# Mutating a nanobody against a Tenacibaculum POTRA domain-containing protein

The target was a POTRA domain-containing protein from Tenacibaculum sp. SG-28.

Target sequence: MRLFKNIGITTLLFLISSLLSAQEYNLKLSAKDNLDRQVLKSITHKNKFKTETALLLEFEKIEAILKRKGYFNYQYTTTKNRNTFTYKFTLQKKQT

Starting nanobody, numbered sequentially: QVQLVESGGGLVQAGGSLRLSCAASGFTSSIRLDGWYRQAPGKEREFVAAIARSSGNTYYADSVKGRFTISRDNAKNTVYLQMNSLKPEDTAVYYCAVLQPDEDNPDEYYEYWGQGTQVTVSS

Predicted structure:
């Protein structure tokens, strides 16, 4: 009886399936303006999350960083494609 | 010491309304999400709504948009969930939750949960 061979294969497939089915939420920042993109690139942040709420918390941290850098009048739009959240910014003028 | 105290659950007929309250005390971070999750029997806990302390941004699950409204009373440190046009599918234990970053490990966050309040919507 080849029961152990089947169990071994099934266990490996479950491990691979669990890793593949563990969907991650992805955060992306973008901007049309090149200078805005450079400012966004200067912000260290996490890109992958286990839950949508953890992603939202990271976005709140990013907004706080933008304000500390002097960007108080920025605007953004949000696009969701599956589990990827893209925030497209217009940073406006930095205040000194 | 952090505390989350929920109230306002109960039994209501379909189409009715309820308002949940969560008194949140002892939290010191200006970057945090205060919100609500729910869990029906035999289902996973799911996100309902959240409000950000600093920005005031609000977030809703698609299933409740247009029917539920989250709000915050800063003077009372209380978060509210106004639930209108309730459906039997809204029947669940509703949990108040606070998510805030770990100050020592900024890639991580802490979750704080209330004990839950039952909402039952009869058809």
């Amino acid at each position: 009886m080849r029961l152990f061979k089947n169990i071994g294969i099934t266990t490996l497939l479950f491990l691979i399936s669990s890793l593949l089915s563990a969907q991650e939420y992805n955060l992306k920042l973008s901007a049309k303006d090149n200078l805005d993109r450079q400012v966004l690139k200067s912000i260290t942040h996490k890109n992958k999350f286990k839950t949508e709420t953890a992603l939202l918390l990271e976005f709140e941290k990013i907004e706080a960083i933008l304000k500390r850098k002097g960007y108080f009048n920025y605007q953004y739009t949000t696009t969701k494609n599956r589990n990827t959240f893209t925030y497209k910014f217009t940073l406006q003028k930095k205040q000194t | 010491q952090v505390q989350l105290v929920e109230s306002g659950g109960g039994l209501v007929q379909a189409g009715g309304s309820l308002r949940l309250s969560c008194a949140a005390s002892g939290f010191t971070s200006s970057i945090r999400l205060d919100g609500w999750y729910r869990q029906a029997p035999g289902k996973e806990r799911e996100f309902v709504a959240a409000i950000a302390r600093s920005s005031g941004n609000t977030y809703y699950a698609d299933s409740v948009k247009g029917r539920f409204t989250i709000s915050r009373d800063n003077a009372k440190n209380t978060v509210y969930l106004q639930m209108n046009s309730l459906k039997p599918e809204d029947t669940a234990v509703y949990y108040c939750a606070v998510l805030q970053p770990d100050e020592d490990n900024p890639d991580e966050y802490y979750e704080y949960w209330g004990q839950g309040t039952q909402v039952t919507v009869s058809s």

All structures and binding outcomes here were computed, and none was measured in an assay.

## Trial 1: S55T/N57R

S55T/N57R reduced predicted binding relative to the starting design, which remained the reference. In the binder's CDR2, S55 had hydrogen-bonded to target E60, and N57 to target E60, E63 and Y76. The variant could not be placed reliably on the target, so neither the new contacts nor each mutation's share of the loss could be established.

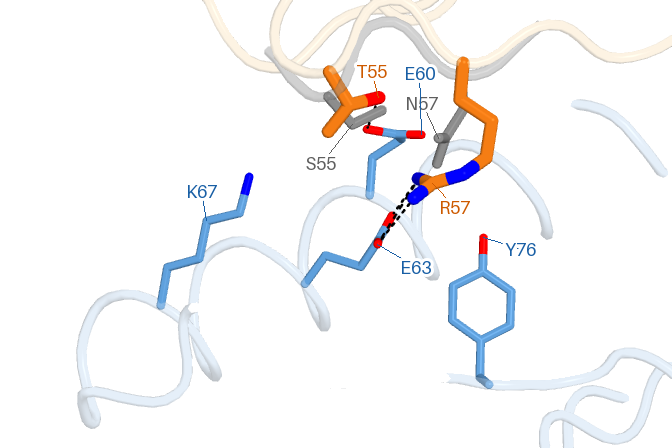
S55T/N57R near target E60, E63, K67 and Y76, with old side chains gray, new ones orange and target residues blue. Here and below, any dashes link polar atoms that lie close in one sampled model; some don't hold up in repeat predictions, and the text doesn't count them.

## Trial 2: A52P/S55T/Y59S

With A52P/S55T/Y59S, computed binding went down sharply. All three CDR2 positions had met target E60: A52 rested against it, while S55 and Y59 hydrogen-bonded to it. Y59 also covered target L56. No dependable pose emerged, but serine may have been too short to replace tyrosine, and proline may have strained the loop.

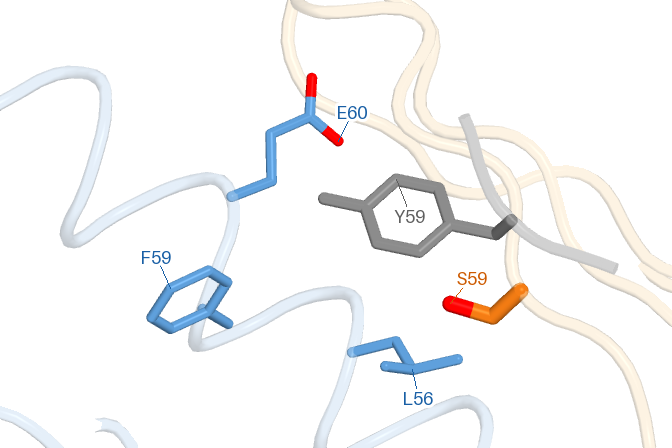
Y59S beside target L56, F59 and E60.

## Trial 3: I31W/L33F/L99F

I31W/L33F/L99F was predicted to be very harmful. In CDR1, I31 had lain against target E60 and K61, and L33 against target L56 and L57. L99 in CDR3 had contacted target T53. Three larger aromatic side chains together may have crowded this helical surface, although the uncertain model implicated none individually.

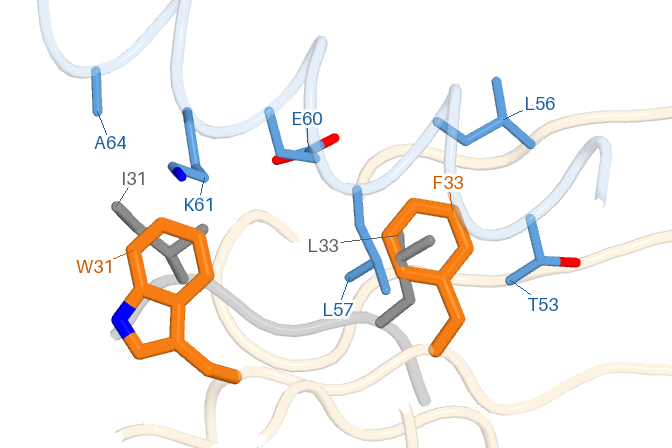
L33F and I31W among target T53, L56, L57, E60, K61 and A64.

## Trial 4: Q100V

Q100V left predicted binding essentially unchanged and was not kept. This CDR3 position only grazed target L57, whether glutamine or valine occupied it. Elsewhere, binder L33 traded target L57 for T53. Target E60 lost its hydrogen bonds with binder N57 and Y59 but gained bonds to the backbone of binder S54 and S55, changes that may have offset one another.

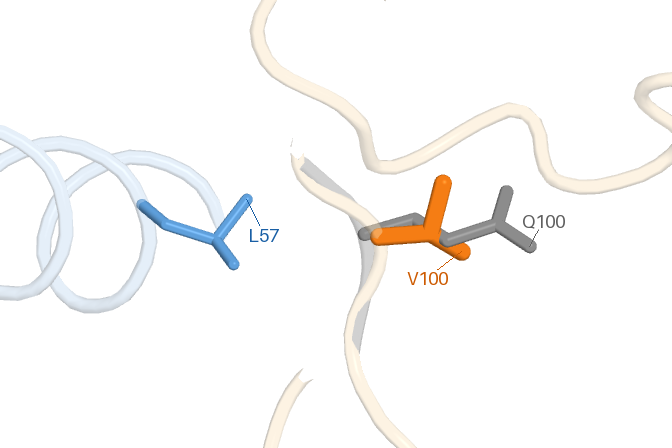
Q100V next to target L57.

## Trial 5: L33Y/S55G/P101R

Predicted binding was greatly reduced by L33Y/S55G/P101R. Binder L33 had sat on target L56 and L57, S55 had bonded to target E60, and P101 in CDR3 had leaned on target L57 and K61. The variant's position was unresolved. Possible costs included a polar hydroxyl among the leucines, the loss of serine's hydroxyl and a positive charge near target K61.

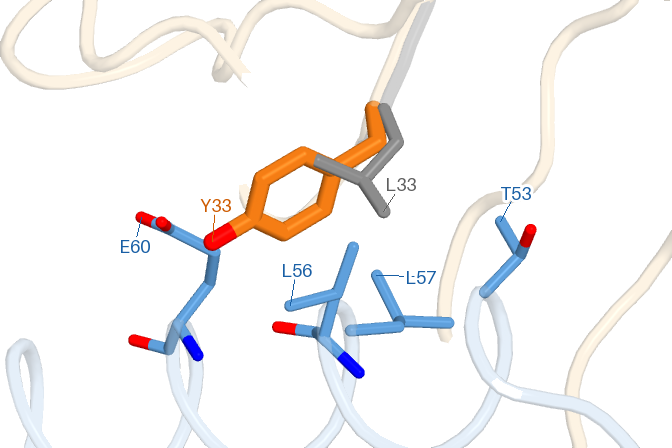
L33Y laid onto the earlier design's pose, with target T53, L56, L57 and E60.

## Trial 6: S55R/L99R/P101Y

S55R/L99R/P101Y sent computed binding far down. It removed binder S55's hydroxyl from beside target E60 and replaced the nonpolar L99 and P101, which had met target T53, L57 and K61. Without a trustworthy pose, the cause remained open, though arginine at position 99 would be costly to bury without an acidic partner.

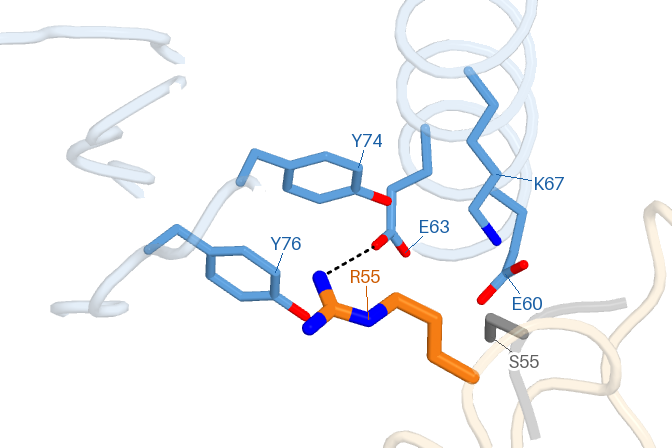
S55R with target E60, E63, K67, Y74 and Y76.

## Trial 7: L33F/N57R

L33F/N57R improved predicted binding and became the reference. Binder F33 kept leucine's contacts with target L56 and L57 and extended to T53 and E60. Binder R57 gave up asparagine's hydrogen bond to target E60, retained the one to Y76 and formed a salt bridge with E63.

The pose also shifted. Binder R32 reached target L57, framework E44 hydrogen-bonded to target Q23, and framework Y37 exchanged packing against target T53 for a bond to its backbone. Binder I31 drew away from target K61, and A52 from target E60.

Broader helix coverage and a complementary charge plausibly helped, but their effects could not be separated. Both mutations had appeared in unfavorable combinations, showing how a set can hide the value of its members.

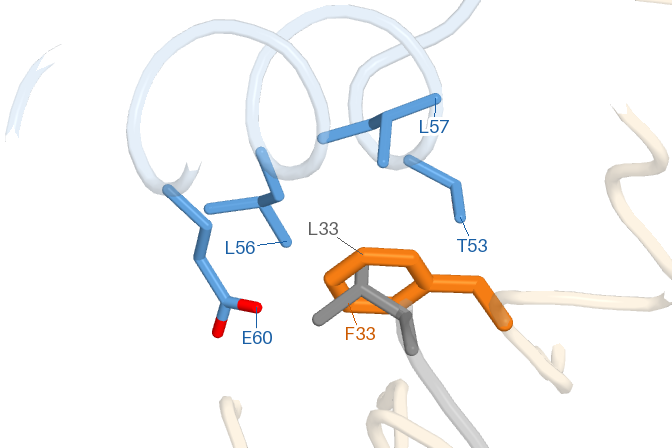
L33F against target T53, L56, L57 and E60.

## Trial 8: L99V

L99V was predicted to be harmful. In the new reference, binder L99 spanned target T53, A54 and L57. Valine, one carbon shorter, kept T53 and A54 but missed L57, and binder E44 stopped resting against target Q23. Leucine's longer reach probably filled this patch better.

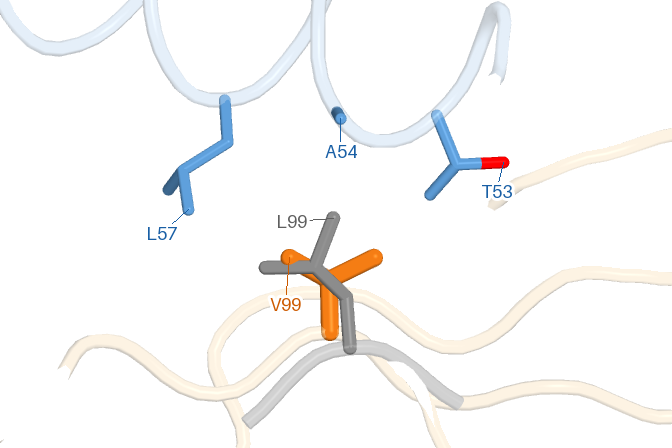
L99V with target T53, A54 and L57.

## Trial 9: R32Y/S55K

Computed binding went down steeply with R32Y/S55K. Binder R32 in CDR1 had lain along target L57, while S55 now only brushed target E60. The pair moved a positive charge from CDR1 to CDR2, but the model was too uncertain to show what either replacement touched.

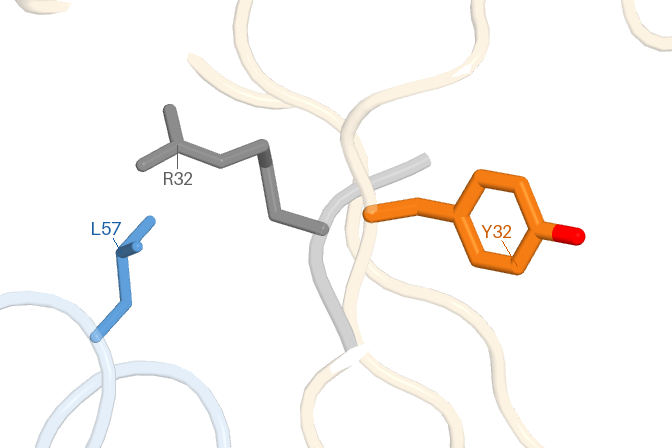
R32Y laid onto the earlier design's pose, beside target L57.

## Trial 10: S55K

S55K alone reduced predicted binding. Binder S55 had made only slight contact with target E60, and the long lysine placed its positive charge close to target K67. Repulsion was a likely cause, so a nearby glutamate did not guarantee that a basic residue would suit the site. The loss was smaller than with R32Y included.

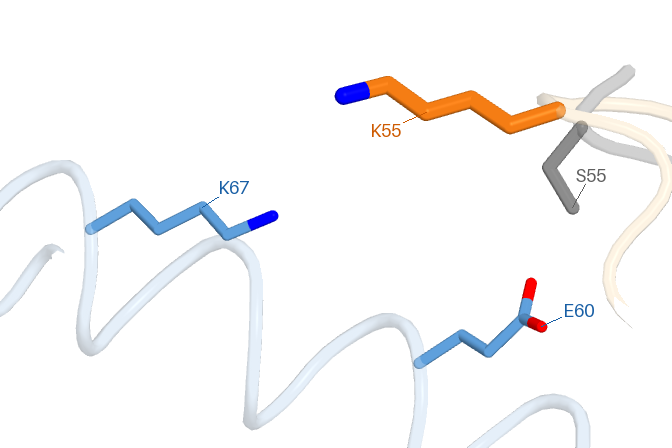
S55K near target E60 and K67.

## Trial 11: R32W

R32W was predicted to be strongly harmful on its own. Binder R32 had contacted target L57, and with tryptophan there the nanobody found no convincing placement. The fused double ring may have been too wide for this spot, although no contacts were available to confirm that.

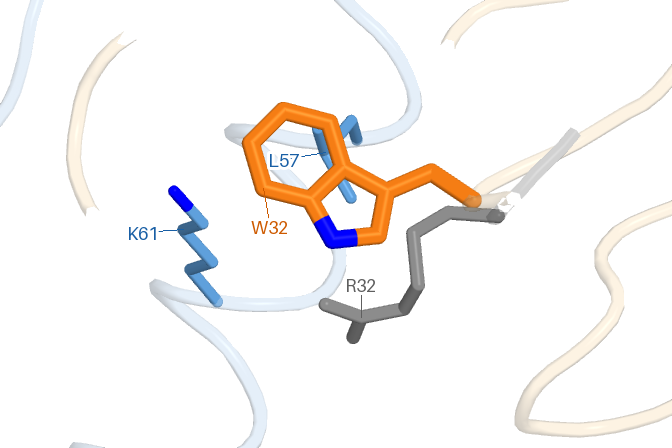
R32W laid onto the earlier design's pose, with target L57 and K61.

## Trial 12: A52Y/S55Q

A52Y/S55Q greatly reduced predicted binding. Binder A52 and S55 were both small residues in marginal contact with target E60. Tyrosine and glutamine can each donate hydrogen bonds to a glutamate, but their added size may have kept CDR2 from approaching the helix. The pose was too doubtful to tell.

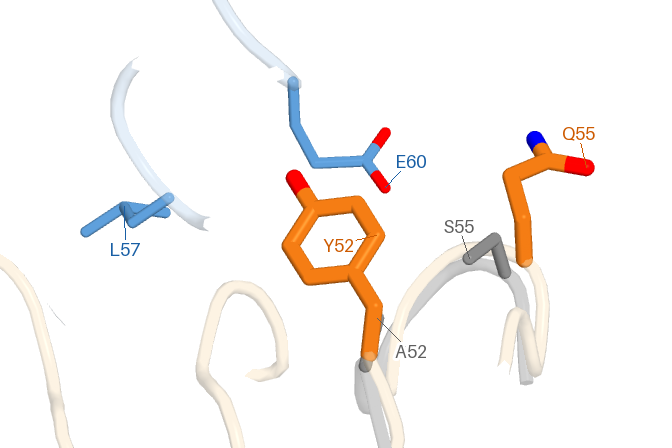
A52Y/S55Q near target L57 and E60.

## Trial 13: A52S

With A52S, computed binding went up, and the variant became the reference. Binder A52 had scarcely reached target E60, whereas serine hydrogen-bonded to it. As a lone mutation, it gave a clear lesson: adding a hydroxyl with almost no extra bulk apparently turned a passing contact into a useful one.

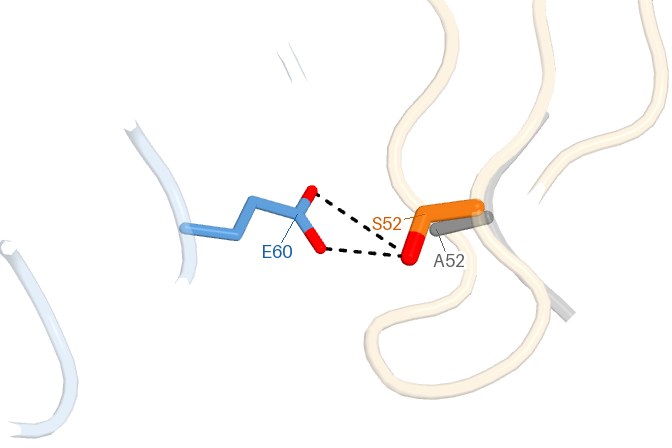
A52S beside target E60.

## Trial 14: E108D

E108D was predicted to be harmless, but it offered no gain and was set aside. Binder E108 in CDR3 had only skimmed target K46, and the shorter aspartate made no consistent target contact. There was probably little interaction to lose.

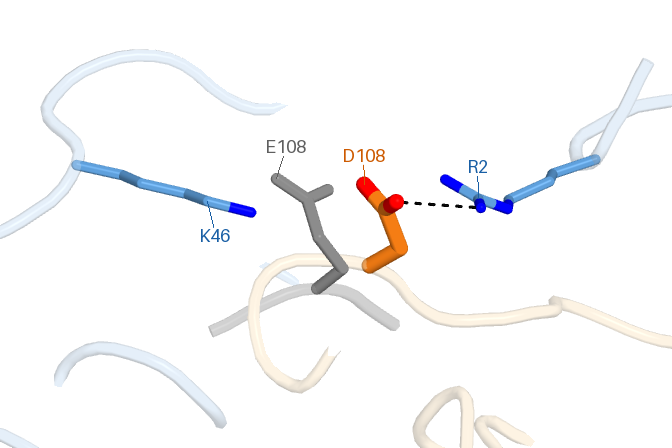
E108D with target R2 and K46.

## Trial 15: S55L/R57V/L99V

Predicted binding was sharply reduced with S55L/R57V/L99V. Binder S55 had been hydrogen-bonding to target E60, which leucine could only rest against. R57V removed the salt bridge to target E63 and the hydrogen bond to Y76, leaving no lasting contact. V99 this time kept target T53, A54 and L57.

Binder Y59 also lost its bond to target E60, while binder Y109 left target A54 for K46, F49 and L57. Stripping polar partners from the two glutamates probably mattered, though L99V had already been unfavorable alone.

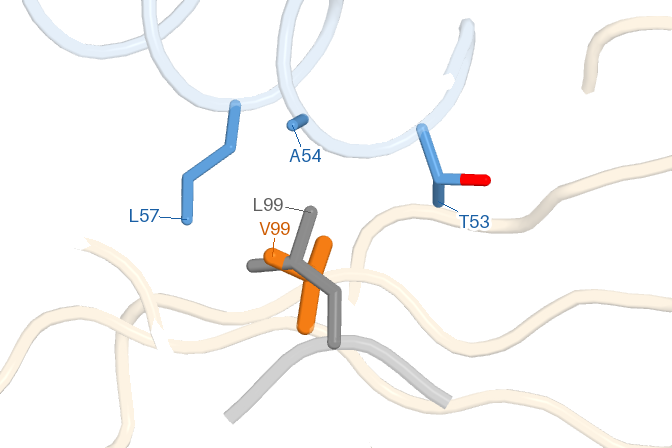
L99V alongside target T53, A54 and L57.

## Trial 16: A50R/Y59G/E111F

A50R/Y59G/E111F was predicted to be severely harmful. In CDR2, A50 had lightly touched target T53 and L56, while Y59 covered target L56 and bonded to E60. E111 in CDR3 had rested against target T51 and hydrogen-bonded to it. The variant had no reliable pose, but neither glycine nor phenylalanine could supply those side-chain bonds, and arginine may have crowded the helix.

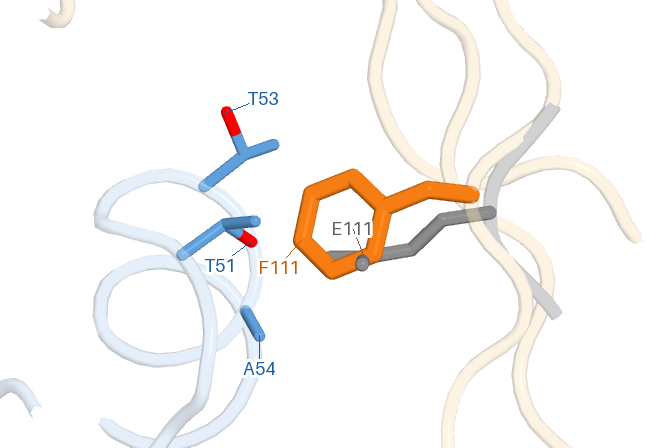
E111F laid onto the earlier design's pose, with target T51, T53 and A54.

## Trial 17: I31P/R32Y/S55T

I31P/R32Y/S55T was predicted to be helpful and took over as the reference. Binder position 31 had no persistent target contact before or after, and Y32 lay against target L57 as arginine had. Binder T55 preserved serine's hydrogen bond to target E60 and also nestled against that residue. In CDR3, E108 gained a salt bridge with target K46 and Y109 gained contact with target L57, while E111 no longer rested on target T51.

Threonine's extra methyl may have tightened the fit, and proline may have stiffened CDR1, but no mutation could be credited separately. R32Y and S55T had both featured in earlier losses, again suggesting that context mattered.

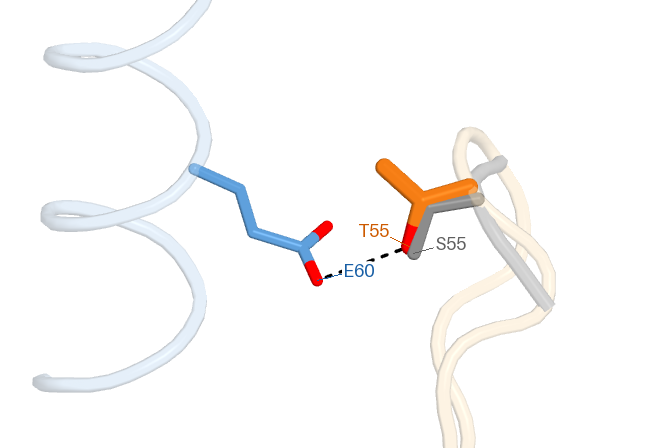
S55T next to target E60.

## Trial 18: F33I/S52A/Y59L

F33I/S52A/Y59L drove computed binding far down and was discarded. Binder F33 had covered target T53, L56, L57 and E60. Binder S52 and Y59 had both hydrogen-bonded to target E60, with Y59 also lying on L56. No credible pose remained. Losing the rings and hydroxyls together was a plausible cause, and S52A undid a mutation that had helped alone.

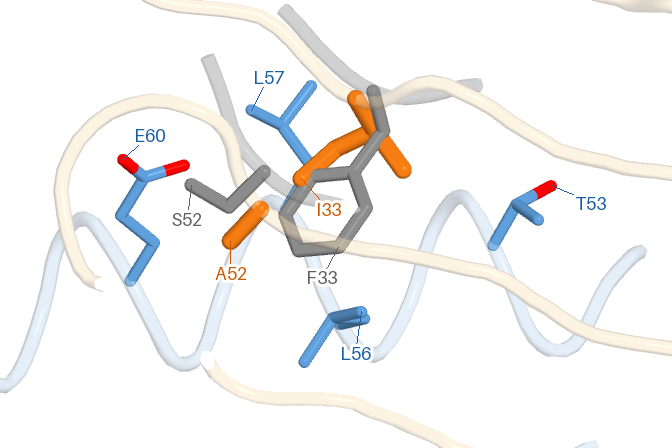
F33I and S52A with target T53, L56, L57 and E60.

## The final design

The best design came from trial 17 and carried I31P/R32Y/L33F/A52S/S55T/N57R. Its predicted binding was greatly improved over the start, and its interface was modelled with confidence.

Final sequence: QVQLVESGGGLVQAGGSLRLSCAASGFTSSPYFDGWYRQAPGKEREFVAAISRSTGRTYYADSVKGRFTISRDNAKNTVYLQMNSLKPEDTAVYYCAVLQPDEDNPDEYYEYWGQGTQVTVSS

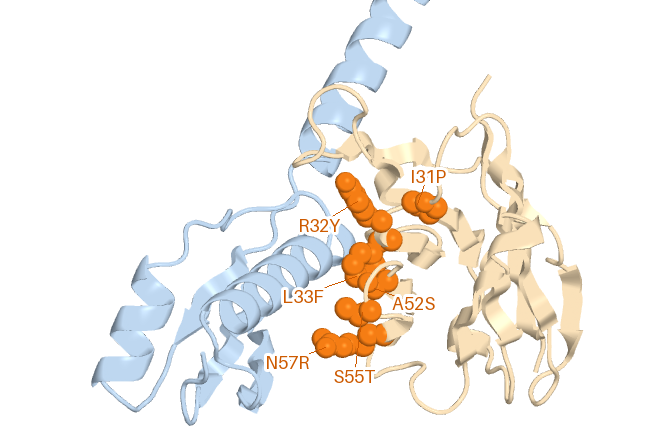
The final complex, with the target pale blue, the binder pale orange and side chains that differ from the start shown as orange spheres.

## What the predictions favored

The predictions favored nonpolar coverage of the target helix at T53, A54, L56 and L57. The binder supplied it with F33 and L99, flanked by Y32, Y59, Y109 and framework F47.

Along the same helix, the target's glutamates favored polar partners. Target E60 accepted hydrogen bonds from the compact binder residues S52 and T55 and from Y59, with serine at 52 the only gain shown in isolation. Target E63 paired with binder R57.

Around this core, binder Y37 hydrogen-bonded to target T53, E44 to target Q23, and the D107 backbone to target K61. Binder E108 formed a salt bridge with target K46, and W113 rested on target T51.

The predictions argued directly against tryptophan at binder position 32, lysine at 55 near target K67, and shortening L99 to valine. Less certainly, because the mutations came in groups, they disfavored bulky residues at binder positions 50 and 52, replacing Y59, and removing the polar side chains that met target E60 and E63.